# Designing a minibinder against a Clostridium Tox-SHH domain

The target is a Tox-SHH domain-containing protein from an unclassified Clostridium.

Target sequence: MNLYDYCHSNPVIYYDPSGYMYCGSKKNSFDKKGNIKRFEVTDYDDFRNRSIKGDNLEGHELLQHAYLRDQYLAPNNLSKNRLSSNASKNNPVIALDRETHKIVNKLQQEIVPVTGVKGRQHIEANIRVLRYLNIPRKKVNKLAKKAVKHALDLGIF

Starting minibinder sequence: SLSEEDESESAAEVLKKRSKAEQAQLLADLYLLKGDPAMAAFVQHAIHGDLVEALEAAVEGVEDPEEREKLKKKIRKRAKKLLKVLGIKIQ

Predicted complex (target, then binder):
């Protein structure tokens, strides 16, 4: 199968061993994804369903929920509850340990513009925060690709 | 550490291992990209532990004495929690 032709017509469908790198059927893996791993990139709904109480992992969103709410949910009369819309449920996350996520959140609050910016600028600033903290580059790249695609799909990039 | 992914350094350990010069420059770059040159100047001086110097650097381009003091107060509030979380000690 030609990856280029297949992906060209189905930009929202990806697959790899972790679930998102390319269009088409999954690698025929079982539906069991196992527990969330540190730095795993997935969407909010998958993270919530697979997280285990006490694993000290939290899902960090590159498209911050406040940004998504203001730029998409509110204008479309959608609930701000993260479980009420596909825009929130499909929002990409990276699994961070609690201590790292605390520091990321503090830097995010200082550095990342939330109002008056396009999704491109918002996502770029969030990527820089993660790179500043040496979050693994390949995981940040995967997260960035998914966040850009999600913002494009919602018309807020 | 032990294994790459499960034992990768926490953000706190990453910040502790950086030289002060490297940390100042990287953090200042984040503020410059955000369009906040006052905070960029602040962090470049704050990591040397001198709050007065850092605040003066942050407000250098501001002529009005009242606006200078107002900006210093604002920066002092913003910086206190951030520097504490980053493990940067200041006077």
């Amino acid at each position: 199968m030609n990856l280029y032709d297949y992906c060209h017509s189905n930009p929202v469908i990806y697959y790899d061993p972790s679930g998102y790198m390319y269009c088409g059927s999954k690698k025929n893996s079982f539906d069991k994804k196992g527990n969330i791993k540190r730095f795993e990139v997935t969407d909010y709904d998958d993270f919530r369903n697979r997280s285990i109480k006490g694993d000290n992992l939290e899902g960090h969103e590159l498209l911050q929920h406040a940004y998504l709410r203001d730029q998409y949910l509110a204008p479309n009369n959608l609930s701000k509850n993260r479980l009420s819309s596909n825009a929130s449920k499909n929002n990409p996350v990276i699994a961070l340990d609690r201590e790292t996520h605390k520091i990321v959140n503090k830097l995010q609050q200082e550095i990342v513009p939330v109002t008056g910016v396009k999704g491109r600028q918002h996502i770029e600033a969030n990527i820089r925060v993660l790179r500043y903290l040496n979050i693994p580059r390949k995981k940040v790249n995967k997260l960035a690709k998914k966040a850009v695609k999600h913002a494009l799909d919602l018309g807020i990039f | 550490s032990l294994s790459e992914e499960d034992e990768s350094e926490s953000a706190a350990e990453v910040l502790k291992k950086r030289s002060k010069a490297e940390q100042a420059q990287l953090l200042a770059d984040l503020y410059l990209l955000k369009g906040d040159p006052a905070m960029a100047a602040f962090v470049q001086h704050a990591i040397h532990g001198d709050l007065v110097e850092a605040l003066e650097a942050a407000v250098e381009g501001v002529e009005d004495p009242e606006e200078r003091e107002k900006l210093k107060k604002k920066i002092r509030k913003r910086a206190k929690k951030l520097l504490k979380v980053l493990g940067i000690k200041i006077q």

All structures here are computer models, and every effect on binding is predicted from them rather than measured.

## Helix 1 and its surroundings

The first design makes the replacement A12->G in the binder's first helix, and it is predicted to be tolerated, with essentially no change in affinity. Alanine here only grazes target E99 and I103, and glycine does the same. The lost methyl group apparently contributes little to the interface. With nothing gained, the starting design remains the parent sequence, the best so far and the one on which the next replacement is made.

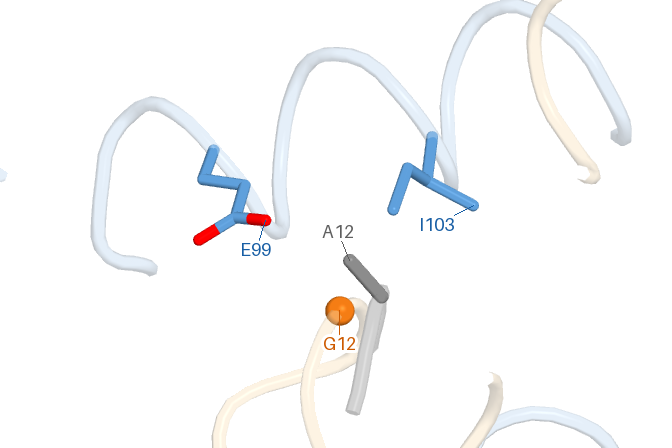
A12->G beside target E99 and I103, with the old side chain in gray, the new one in orange and the target's residues in blue. Dashes in these pictures mark polar contacts in a single prediction; some don't hold up in repeat predictions, and the text doesn't count them.

With V14->K, predicted affinity decreases sharply. Binder V14, also in helix 1, rests against target L133 and N134, while the lysine design cannot be placed reliably on the target. Trading a compact hydrophobic group for a long, charged one may remove support that this parent sequence needs next to L133. The replacement is dropped.

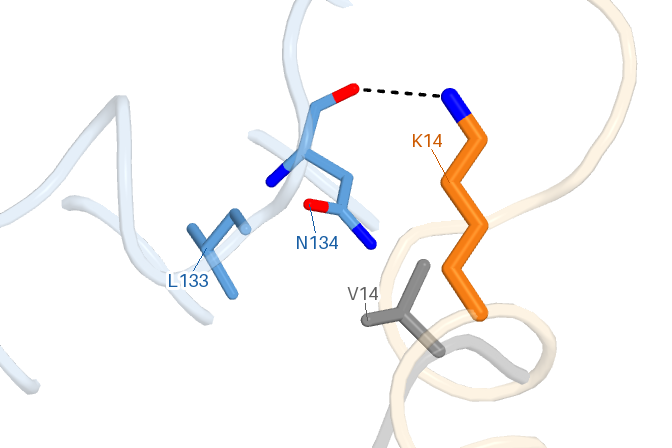
V14->K with target L133 and N134.

Q23->V, in helix 2, is predicted to be damaging. The original glutamine makes only glancing contact with target Y132, and the valine design yields no dependable model of the complex. So faint a contact does not explain the loss. Valine's branched side chain is less suited to a helix than glutamine's, so the cause could lie within the binder itself. Q23 stays.

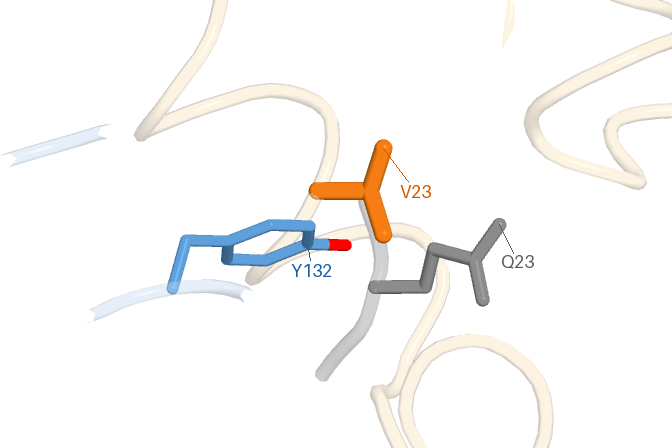
Q23->V near target Y132.

The next design combines A11->L and V14->Q in helix 1, and predicted affinity decreases greatly. In the parent sequence, A11 lies against target T100 and L133 and hydrogen-bonds to T100 through its backbone, while V14 covers target L133 and N134. The new design has no well-defined binding position. Leucine may crowd a close approach, and glutamine puts a polar group beside a hydrophobic one, but their effects cannot be separated. Neither is kept.

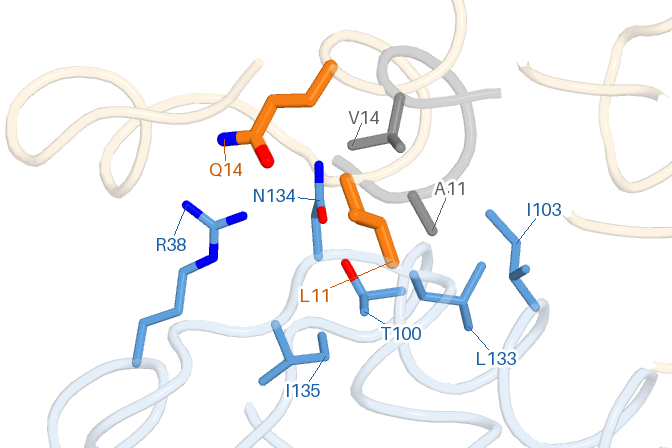
A11->L and V14->Q among target R38, T100, I103, L133, N134 and I135.

R18->L is predicted to be severely damaging. From the loop after helix 1, binder R18 hydrogen-bonds to the backbone of target Y132. Leucine's side chain is shorter and has no hydrogen-bond donor, and the model no longer settles on a credible complex. The arginine probably helps fix the binder's position against this part of the target, and it is retained.

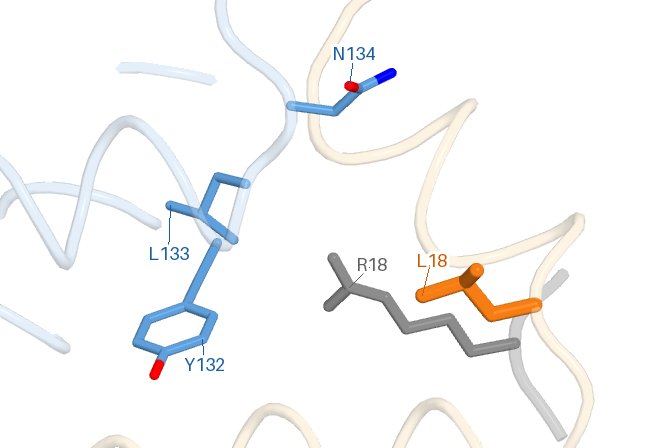
R18->L alongside target Y132, L133 and N134.

Predicted affinity decreases with A11->E. The alanine sits close against target T100 and L133, whereas the glutamate design has no trustworthy placement. A larger, charged side chain would need both room and access to water, which this spot may not offer. Together with the earlier design containing leucine here, this suggests that position 11 suits a small residue. The parent sequence keeps its alanine.

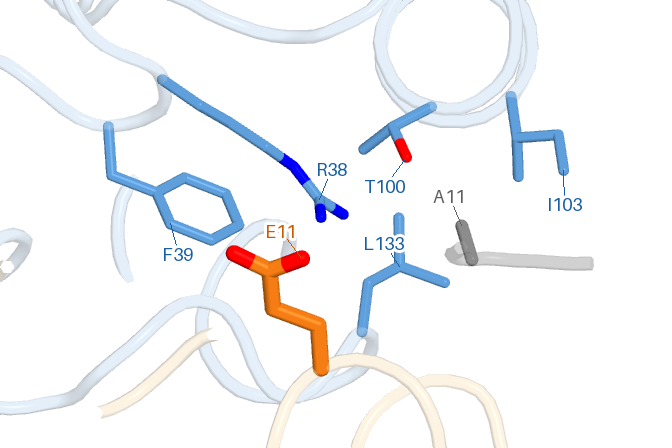
A11->E, overlaid on the parent sequence's pose, with target R38, F39, T100, I103 and L133.

V14->Y is predicted to be damaging, though less so than lysine at the same position. Valine's contacts with target L133 and N134 give way to an uncertain arrangement of the two proteins. Tyrosine has plenty of nonpolar surface, so that property alone is evidently not enough, and its rigid ring may fit poorly in this parent sequence. It is not adopted.

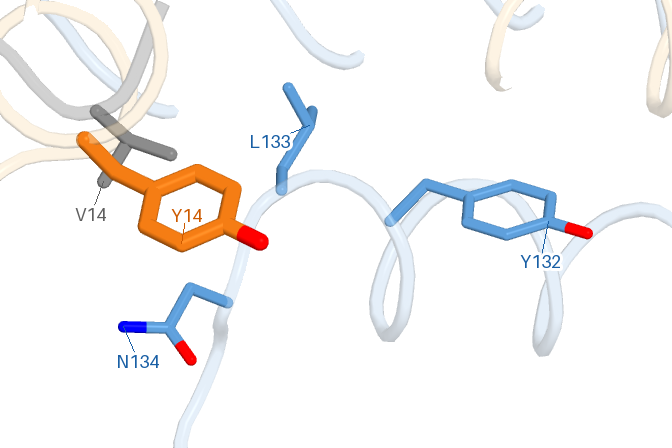
V14->Y next to target Y132, L133 and N134.

Pairing E5->D with V85->F brings a large decrease in predicted affinity. These residues lie near opposite ends of the binder chain. E5, in the N-terminal loop, hydrogen-bonds through its backbone to target R38, and V85, in helix 5, nestles against target I103 and K106. No reliable complex emerges after the change. Aspartate could alter the loop's shape, or phenylalanine could be too bulky for the valine's place, and this design cannot tell us which. Both are discarded.

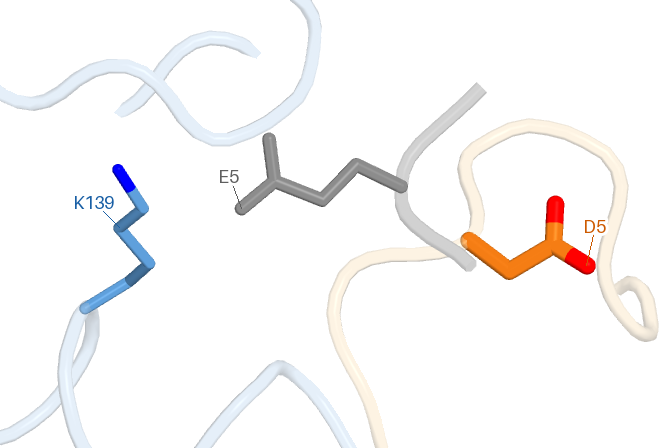
E5->D with target K139.

A12->W is predicted to be highly damaging. Alanine just brushes target E99 and I103, and with tryptophan the binder's position becomes unresolved. Since glycine is tolerated here, the likely problem is bulk. A residue that makes little contact does not necessarily have an empty pocket beside it. The parent sequence is unchanged.

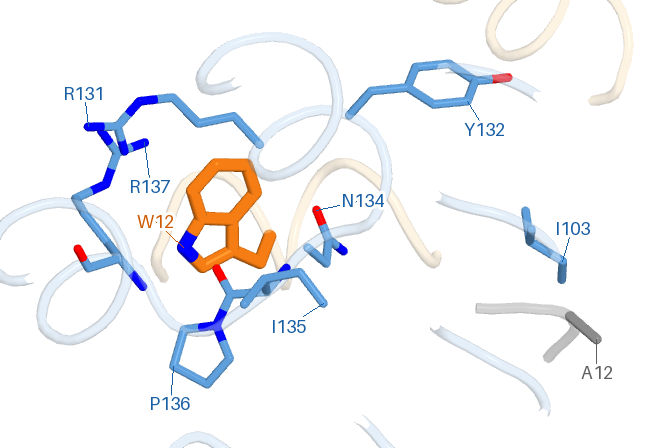
A12->W, superimposed on the parent sequence's pose, with target I103, R131, Y132 and N134 through R137.

L15->I, in helix 1, is predicted to be tolerated, leaving affinity about where it was. Leucine reaches target I103, Y132 and L133, while isoleucine keeps only L133. Elsewhere, binder A11 loses its backbone hydrogen bond to target T100, and binder L82 loses contact with target E110. These losses would suggest a poorer result than the one computed, although keeping a hydrophobic group on L133 may be sufficient. As it offers no gain, isoleucine is not carried forward.

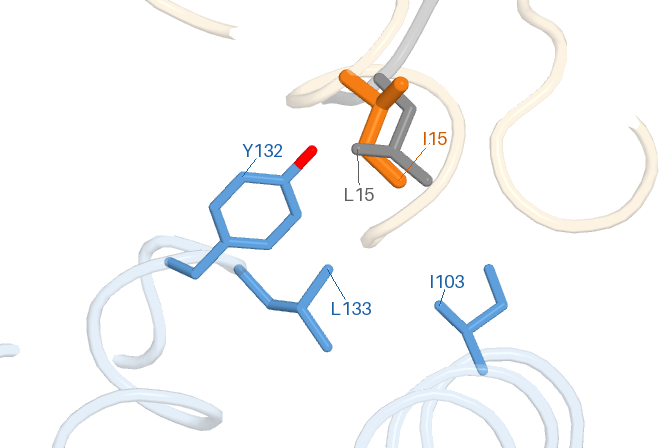
L15->I facing target I103, Y132 and L133.

## Helix 2 and the N-terminal loop

With L26->K, predicted affinity increases. This helix 2 residue lies against target Y132 both as leucine and as lysine, so the contacts show no clear source for the gain. Lysine's hydrocarbon stem can cover an aromatic ring while its charged tip stays in water, which may suit the edge of an interface better than a wholly nonpolar group. This design becomes the parent sequence.

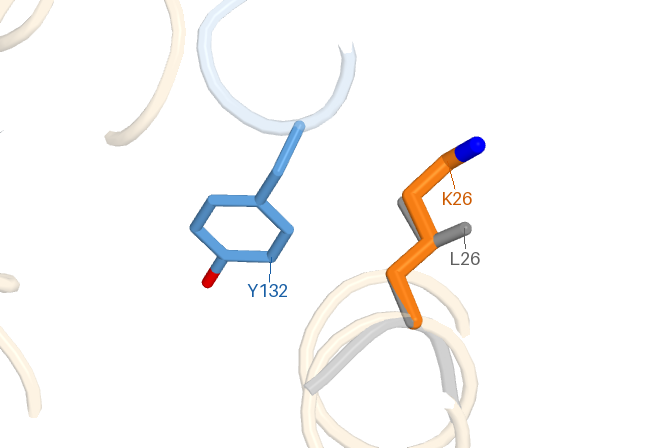
L26->K against target Y132.

The combination of S10->Y and K34->F is predicted to be damaging. Binder S10, in the loop before helix 1, scarcely meets target R38 and T100, whereas tyrosine presses against R38 and D97. In helix 2 of this parent sequence, K34 contacts target E110 and I111 and hydrogen-bonds to the E110 backbone. Phenylalanine gives up E110, keeps I111 and reaches A125 and R128. Binder S8 also picks up target P136.

The new contacts do not add up to a better design. Losing the lysine's hydrogen bond and its positive charge near E110 is one possible reason, but the tyrosine could be responsible too. Neither replacement is retained.

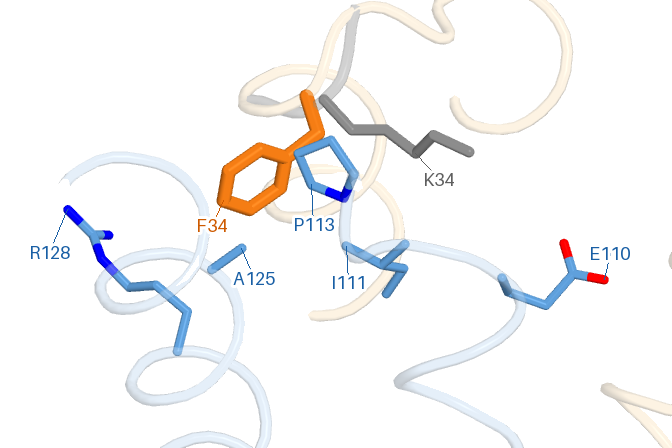
K34->F with target E110, I111, P113, A125 and R128.

E9->L together with V14->K is predicted to be advantageous. Position 9, in the N-terminal loop, stays at the fringe of target R38 and F39 as either residue. At position 14, valine's packing against target L133 and N134 is exchanged for a hydrogen bond from lysine to the N134 backbone. The loop also gains polar contacts: binder E4 forms a salt bridge with target R137, and binder E5 hydrogen-bonds to the backbones of target R137 and K138.

Recall that V14->K alone is predicted to be very damaging in the starting design. Here it comes with L9 and K26, so its effect seems to depend on the surrounding sequence. Removing the charge at position 9 may let the loop settle differently, but neither replacement can be given the credit alone. Both join K26 in the new parent sequence.

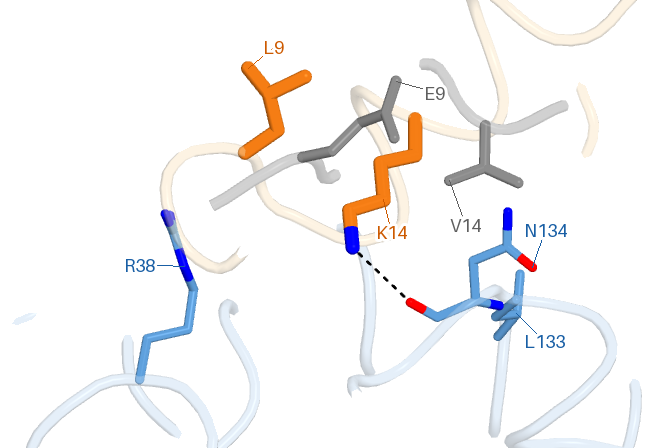
V14->K and E9->L with target R38, L133 and N134.

## Around target E110, I111 and R128

L30->Q causes a steep decrease in predicted affinity. From helix 2, the leucine spans target I111, R128 and Y132, and the glutamine design has no convincing docked arrangement. These target residues offer an aliphatic side chain, an arginine stem and an aromatic ring, all good partners for leucine. A polar amide among them would probably shed water without finding hydrogen bonds in return. L30 stays.

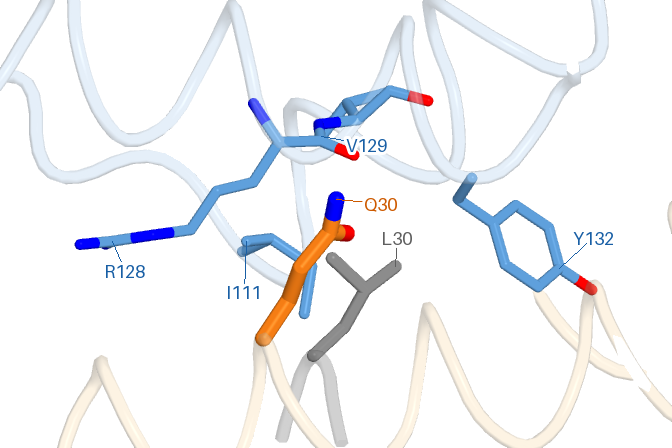
L30->Q, placed on the parent sequence's pose, among target I111, R128, V129 and Y132.

E4->K with Y31->R is predicted to be strongly damaging. In the parent sequence, loop residue E4 contacts target N134 and R137 and forms a salt bridge with the latter. Y31, in helix 2, lies across target E110 and I111 and hydrogen-bonds to E110. The altered binder cannot be positioned with any certainty. Lysine would put a positive charge beside R137, while arginine might pair with E110 but lacks tyrosine's ring to lay on I111. Either could account for the loss, and both are dropped.

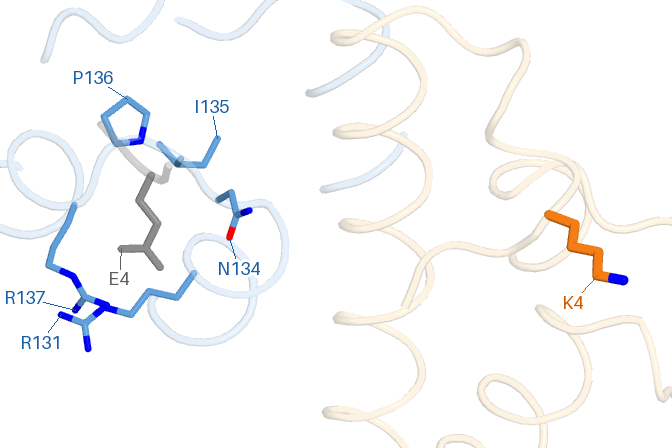
E4->K, overlaid on the parent sequence's pose, near target R131, N134, I135, P136 and R137.

Predicted affinity increases with L33->R. The helix 2 leucine leans on target R128, and arginine preserves that contact while bringing like charges close together. The contacts therefore do not explain the improvement. Arginine side chains can stack on one another when water screens their charges, and a polar tip may suit this position if it is partly exposed, but both ideas are conjecture. R33 is added to the parent sequence.

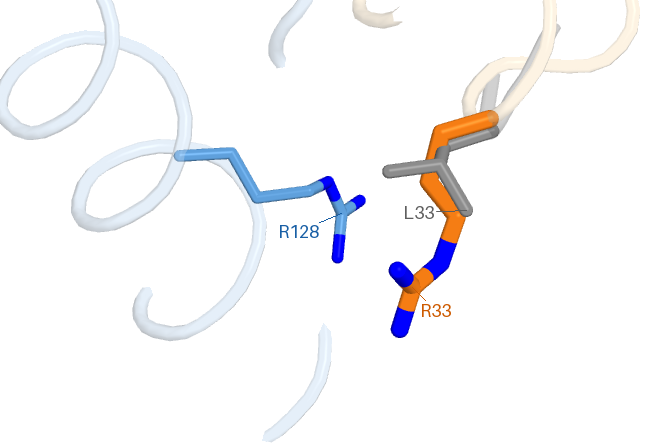
L33->R beside target R128.

A design carrying L27->A and K34->R, both in helix 2, is predicted to be very damaging. Alanine still touches target Y132, as leucine does, though it has much less surface to offer. K34 lies against target E110 and I111, while arginine keeps I111 and meets E110 through a hydrogen bond to its backbone. Binder L86 gains contact with target Y132, and binder S10 loses target R38. Thinner packing around Y132 is a plausible cause, but the arginine's effect is not isolated. The parent sequence stands.

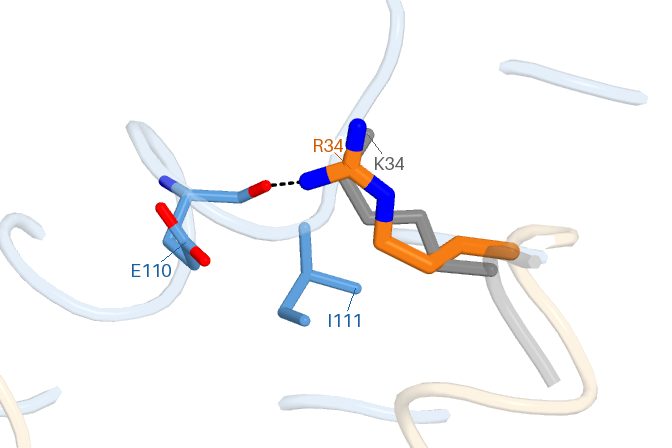
K34->R with target E110 and I111.

## The interface as a whole

The best design overall carries E9->L, V14->K, L26->K and L33->R. Its predicted affinity is far higher than that of the starting design, and its interface is modelled with confidence.

Final minibinder sequence: SLSEEDESLSAAEKLKKRSKAEQAQKLADLYLRKGDPAMAAFVQHAIHGDLVEALEAAVEGVEDPEEREKLKKKIRKRAKKLLKVLGIKIQ

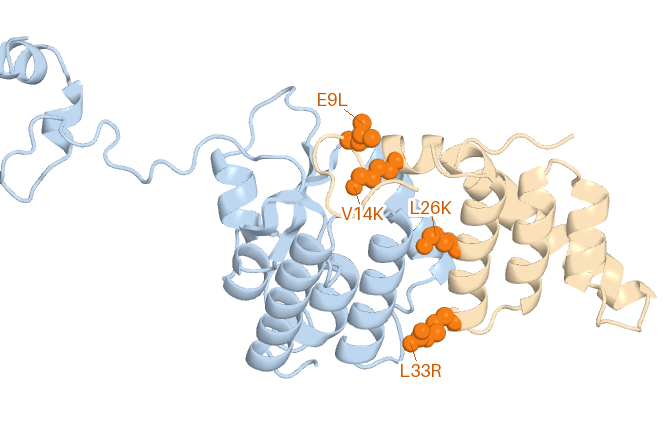
The complete final complex, with the target in pale blue, the binder in pale orange and side chains that differ from the start as orange spheres.

The predictions favor a binder that covers target I111, R128 and Y132 with hydrophobic side chains and surrounds that patch with polar ones. Binder L30 has the clearest support, with L15 and L27 also lying on Y132. Isoleucine is tolerated at position 15. Long, positively charged residues are favored at positions 26 and 33, and R18 appears important for its hydrogen bond to the Y132 backbone.

Near target E99, T100 and L133, small residues are favored at binder positions 11 and 12. Lysine at 14 reaches the target N134 backbone, but it is favored only in the company of L9 and K26. The final model also pairs binder E4 with target R137, K16 with E99 and R78 with E110, while binder Y31 and K34 cover target E110 and I111, and V85 meets I103 and K106. None of these last residues is tested alone, so their individual importance is less certain.

The predictions argue against bulk at position 12, an acid at 11, a polar amide at 30, leucine in place of R18, and valine in place of Q23. They also caution against choosing a replacement simply because it adds contacts, or assuming that it will behave the same way in another parent sequence.